Edits to a nanobody against a Roseovarius indicus dehydratase domain

A histidine on a β-strand is the most distinctive residue of this site, which is otherwise rich in valines and carries a few charged side chains. The target is a FAS1-like dehydratase domain-containing protein from Roseovarius indicus, and the binder is a nanobody. All structures and outcomes here were computed, so experiments could show something different.

Target sequence: MKVGDVLDRWEGVAEPGKVAEFERAVHRPEKSDVLPPTFLVVLGASFVERLVTEILPVDRTRVVHGEQSYQWLAEVRAGARLQAEAVLADMSEKAGRNGTLRFFTVEITWSSEGRPVCRDRSVVIERVPE

Starting nanobody: EVQLVESGGGLVQPGGSLRLSCAASGGLIYYAEIGWFRQAPGKEREFVAAIFALLDDTAYADSVKGRFTISADNSKNTAYLQMNSLKPEDTAVYYCAKGVLGVPTDWGQGTLVTVSS

The two are predicted to dock like this:
């Protein structure tokens, strides 16, 4: 696995989902066909977690979140088709207090109806003991 | 594949406090919607509280607002439910759950909270 590799792809429909046992969806601030940015943040977080647990060469019991940033490019409508592509944008190591810190930067490009709508950059840190 | 282990339940008198813990392994709670649900005997499981730490976003059922506080510790991969001013109607088995877009996908085994004189 090397920097620049496509880690995974995902496709789906931009449905807000039915709030069965969580109340977050019932507290939406506005009535509109445009989904709030938090919709993609939730999906992106779930995608990164799956990458960490299933694809990245890490001990997932030793990984924590480091940094997060988003670049919002366009609005997403409810019911639109969504595509996501996750790339390993960077890898590095540093000495830490109690061993080695390994940094993995994952960049997800979200697209809807053929155009980019968001770039999501996550840095996760694996703590490798001495 | 995510394992959730609840702890901190027990017997407490009305007006008392308990702190429940939900320790996660095999997944990262910072990237997940973590919720607490409860089920009293003969009743359906009901939502109590949720946190999505990445957004610093919390939600509470009306029946617990002001009394319960949910939080998360990224470094310990653990979520907490601080329960204050407990009432007999809070008696239930409390379950921790991990979800996506408000839909639970993984559940813990539960921890019993009994509020009784």

Numbering runs sequentially along each chain, without an antibody scheme. Every edit was to the binder. The starting design, which served as the first running best, had no reliably modelled position on the target.

Variant 1. Phe52His, in CDR2, was predicted to bind worse than the running best. It put a smaller, polar ring in place of a hydrophobic one. Neither design docked convincingly, so lost nonpolar surface was only a possible cause.

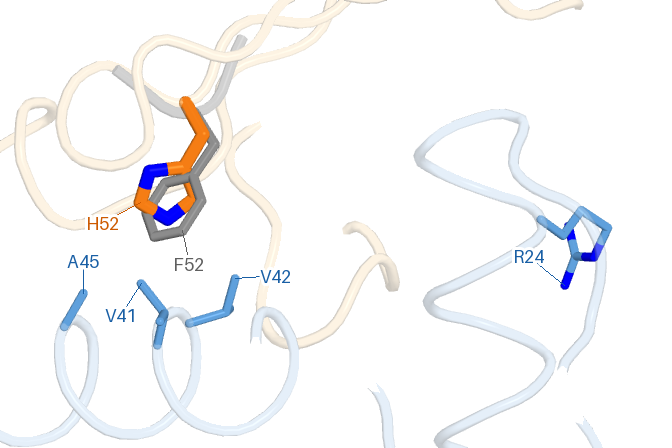
Phe52His near target Arg24, Val41, Val42 and Ala45, with the old side chain gray, the new one orange and target residues blue. The close-ups each come from a single predicted structure, whose polar contacts are dashed; a bond that most other predictions lack is treated as absent in the text.

Variant 2. With Gly26Ser + Ala32Asn + Phe52Ile + Ala97Val, the binder was expected to underperform the running best. The edits added polar groups to CDR1, removed the CDR2 ring at 52 and enlarged the base of CDR3. No dependable pose emerged, and the four effects could not be separated.

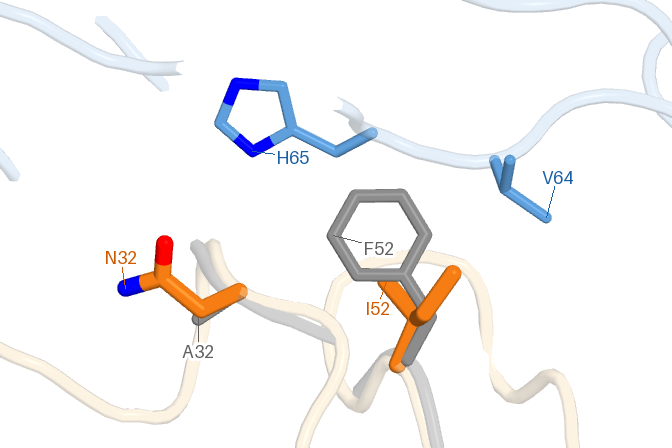
Phe52Ile and Ala32Asn near target Val64 and His65, with the old binder laid onto the new pose.

Variant 3. Gly27Tyr + Phe52Gln was a probable impairment in the model. CDR1 exchanged a flexible glycine for a bulky ring, while position 52 became polar. Placement stayed uncertain, but every variant so far that replaced Phe52 had fared worse.

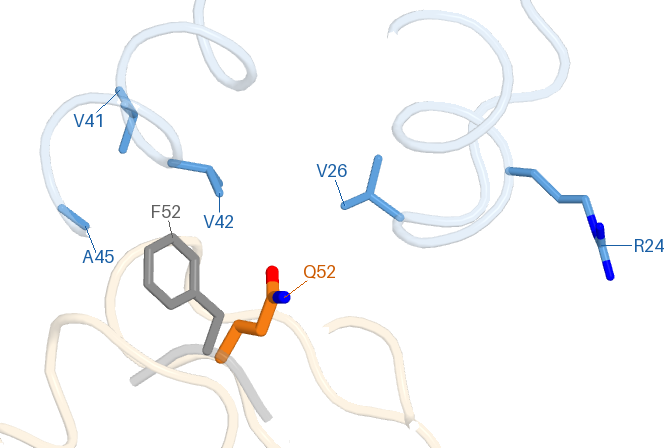
Phe52Gln near target Arg24, Val26, Val41, Val42 and Ala45.

Variant 4. The predicted binding of Asp57Ile paralleled the running best. Trading this CDR2 charge for a branched hydrocarbon did not settle the pose, and the starting design was kept.

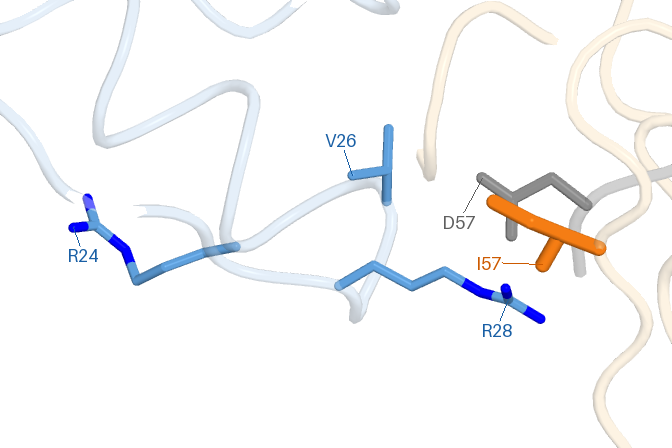
Asp57Ile near target Arg24, Val26 and Arg28.

Variant 5. Gly35Ile came out as probably looser in predicted binding than the running best. This position, at the end of CDR1, usually lies against the nanobody's own loops, which isoleucine may have crowded. There were no trustworthy target contacts to explain the result.

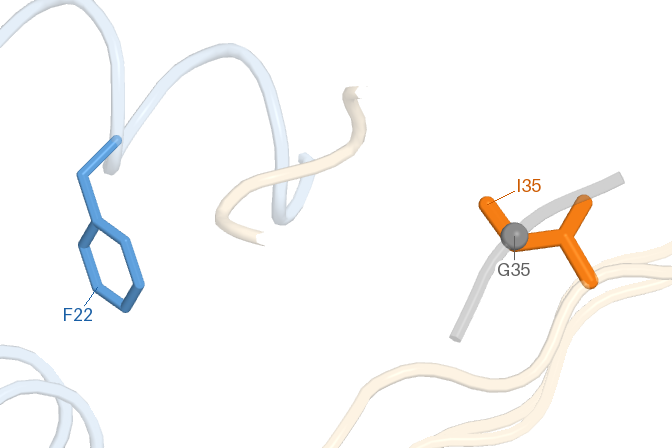
Gly35Ile with target Phe22.

Variant 6. For Tyr31Phe + Glu33Met, both in CDR1, computed affinity stayed about level. A pose did emerge: Phe31 lay against the target's helical Ala45 and Val48 and its strand residues His65 and Gln68, while Met33 found no consistent partner. A ring without a hydroxyl plausibly suited that partly nonpolar spot, but the pair was not carried forward.

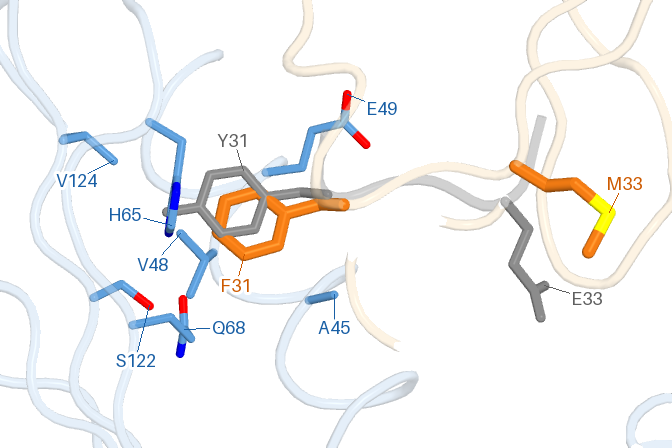
Tyr31Phe and Glu33Met, with target residues including Ala45, Val48, His65 and Gln68.

Variant 7. Leu28Arg + Leu55Trp was predicted to bind less well than the running best. One leucine, in CDR1, became charged, and the other, in CDR2, became much bulkier. With the docking unresolved, either could have been responsible.

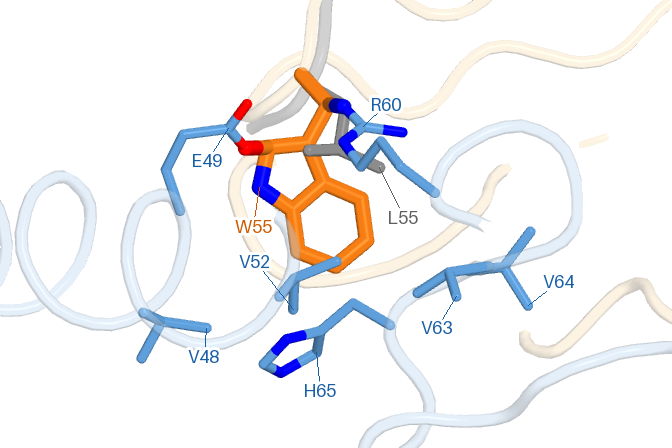
Leu55Trp near target Val48, Glu49, Val63 and His65, with the old binder laid onto the new pose.

Variant 8. With Leu55Val alone, the binder was expected to trail the running best. Valine kept the hydrophobic character but shortened the side chain. That suggested reach mattered at 55, though no reliable pose showed what it needed to reach.

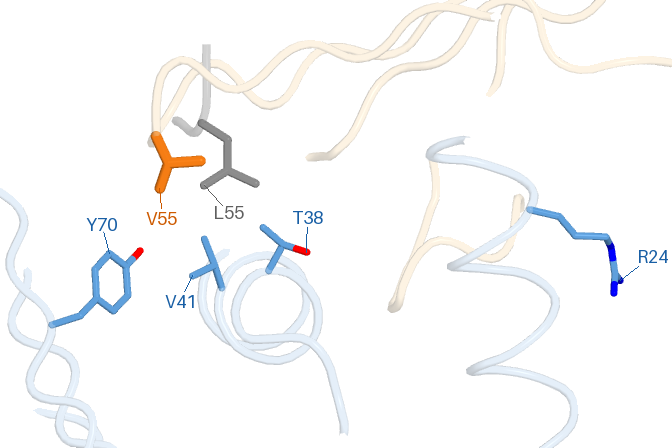
Leu55Val near target Arg24, Thr38, Val41 and Tyr70.

Variant 9. Gly27Ser + Tyr30His + Phe52Tyr + Gly102Ser was a probable setback for modelled binding. The edits touched all three CDRs, replacing two glycines and altering two rings, and the pose remained uncertain. Even tyrosine at 52 was part of a losing variant, although its own share was unknown.

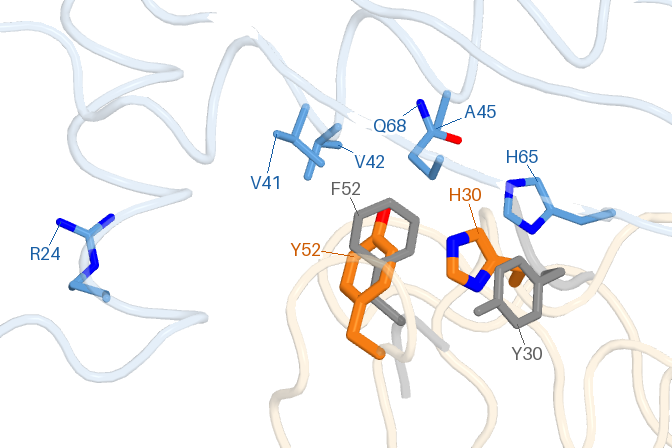
Phe52Tyr and Tyr30His, with target residues including Val41, Val42, His65 and Gln68.

Variant 10. Leu54Met + Leu55Val underperformed the running best in predicted binding. These CDR2 neighbours stayed nonpolar, and no firm placement appeared. Since Leu55Val had already lost alone, little could be inferred about methionine at 54.

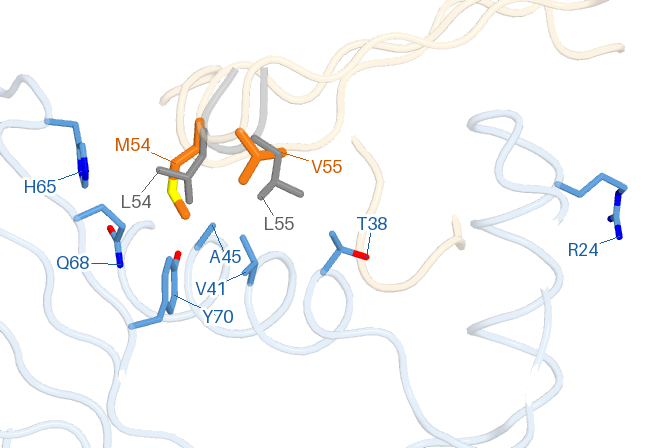
Leu54Met and Leu55Val, with target residues including Thr38, Val41, Gln68 and Tyr70.

Variant 11. Tyr30Phe + Ala32Gln was modelled as probably looser than the running best. CDR1 lost a hydroxyl and gained a long polar side chain. No credible interface explained the decline, and the starting design remained in place.

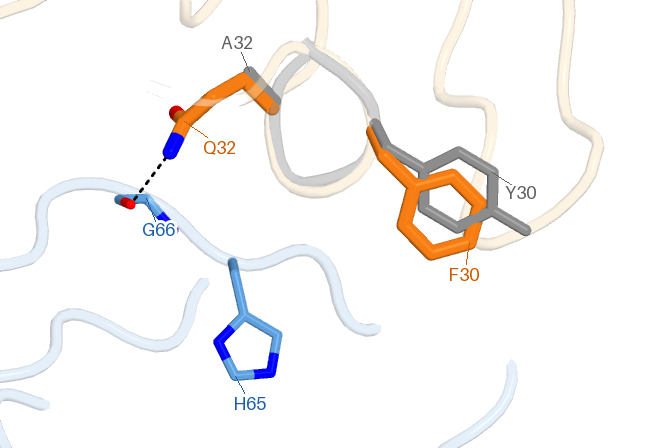
Tyr30Phe and Ala32Gln near target His65 and Gly66, with the old binder laid onto the new pose.

Variant 12. For Tyr30Phe + Tyr31Phe + Leu54Val + Asp57Ile, predicted affinity rose sharply, and this became the running best. A defined interface replaced the uncertain one. Phe30 rested on target His65 and Gln68, and Phe31 met those two plus Ala45, Val48 and Glu49. In CDR2, Val54 sat against target Val41, while Ile57 only grazed Val26. Removing two hydroxyls may have made the rings easier to bury. However, both phenylalanines and Ile57 had each appeared without a gain, and Val54 was never tested alone, so the credit belonged to the combination.

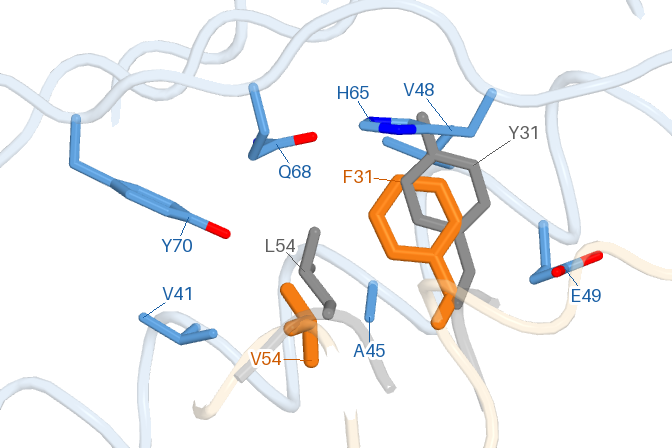
Tyr31Phe and Leu54Val, with target residues including Val41, Ala45, Val48, His65 and Gln68.

Variant 13. Gly26Leu, in CDR1, was predicted to bind better than the running best and was carried forward. Glycine had made a backbone hydrogen bond to Arg60 in a target loop, whereas leucine packed against that residue. Arginine has a hydrocarbon stretch beneath its charged tip, and covering it was probably worth more than the bond.

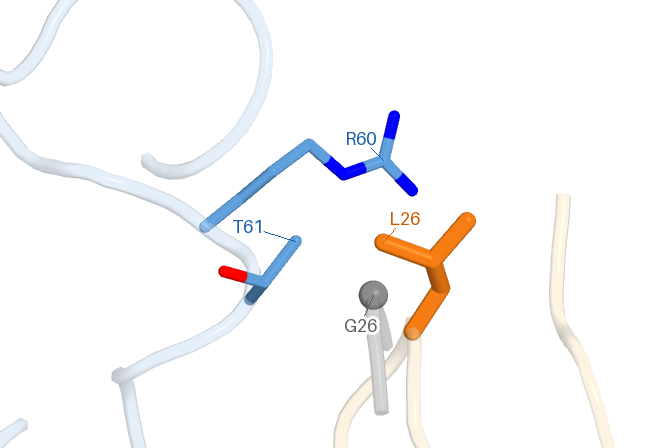
Gly26Leu beside target Arg60 and Thr61.

Variant 14. With Ala32Ser + Val54Leu + Asp56Gly + Val100Leu, the binder was expected to underperform the running best. Positions 32 and 100 had lacked steady contacts; now Ser32 hydrogen-bonded to target Glu49, and Leu100 in CDR3 brushed Val42 and Ser46. Position 54 moved from target Val41 to Gln68, and 56 stayed unengaged. Elsewhere, binder Asn77 bonded to the backbone of target Val63, binder Lys98 formed a salt bridge with Glu49, and binder Leu101 met Val42. The backbone bond from binder Leu28 to Glu49 disappeared. That loss, or the shift away from Val41, may have outweighed the new contacts, and the variant was dropped.

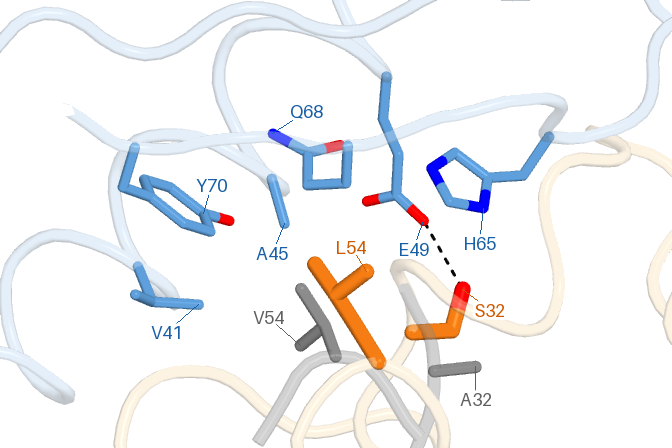
Val54Leu and Ala32Ser, with target residues including Val41, Glu49 and Gln68.

Variant 15. Ala32Asn + Val100Leu was a probable improvement in the model and became the running best. Asn32 hydrogen-bonded to target Glu49, which alanine had not engaged, while position 100 had no steady contact before or after. An amide donor suits a carboxylate, making Asn32 the likelier contributor, but neither edit was isolated. Both had appeared in losing variants, and Ser32 had also bonded to Glu49, so that bond alone did not guarantee a gain.

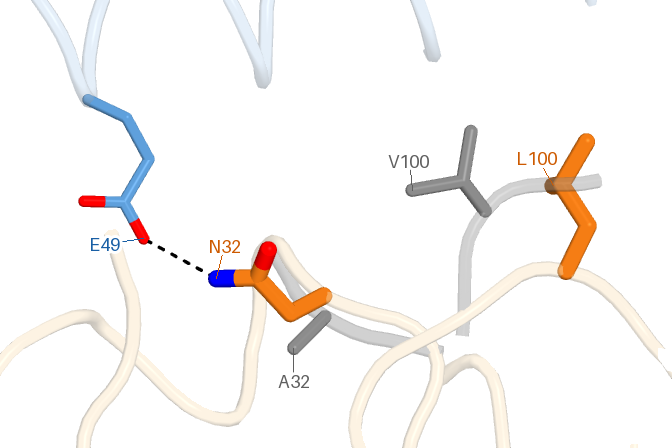
Ala32Asn and Val100Leu with target Glu49.

The best design overall was variant 15, carrying Gly26Leu + Tyr30Phe + Tyr31Phe + Ala32Asn + Leu54Val + Asp57Ile + Val100Leu. It was predicted to bind far better than the start, with moderate confidence in its interface.

Final nanobody: EVQLVESGGGLVQPGGSLRLSCAASLGLIFFNEIGWFRQAPGKEREFVAAIFAVLDITAYADSVKGRFTISADNSKNTAYLQMNSLKPEDTAVYYCAKGLLGVPTDWGQGTLVTVSS

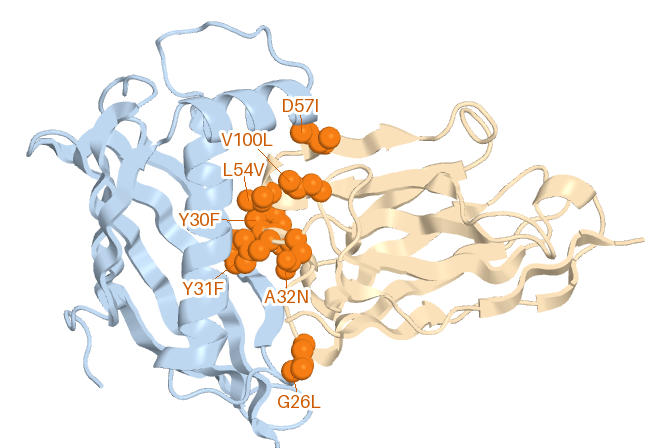
The final complex, with the target pale blue, the binder pale orange and side chains that differ from the start as orange spheres.

The predictions favored a largely nonpolar interface carried by CDR1 and CDR2. In CDR1, that meant phenylalanines at 30 and 31 against target His65 and Gln68, with Phe31 also reaching the helix at Ala45, Val48 and Glu49. Leucine suited position 26, over target Arg60. Binder Leu28 packed against target Glu49, Val63 and Val64 and bonded to Glu49 through its backbone, while Asn32 gave that glutamate a second polar partner.

In CDR2, the predictions favored hydrophobic side chains: Phe52 on target Val42, Val54 on Val41, and Leu55 across Thr38, Val41 and Val42. Framework residues Glu1 and Ser75 added backbone hydrogen bonds to target Arg60 and Arg127, respectively.

The clearest edits to avoid were Phe52His, Leu55Val and Gly35Ile, each predicted to weaken the starting design on its own. Every other replacement at 52 or 55 also came in a losing variant, and extra contacts did not help when existing ones at Glu49 and Val41 were disturbed.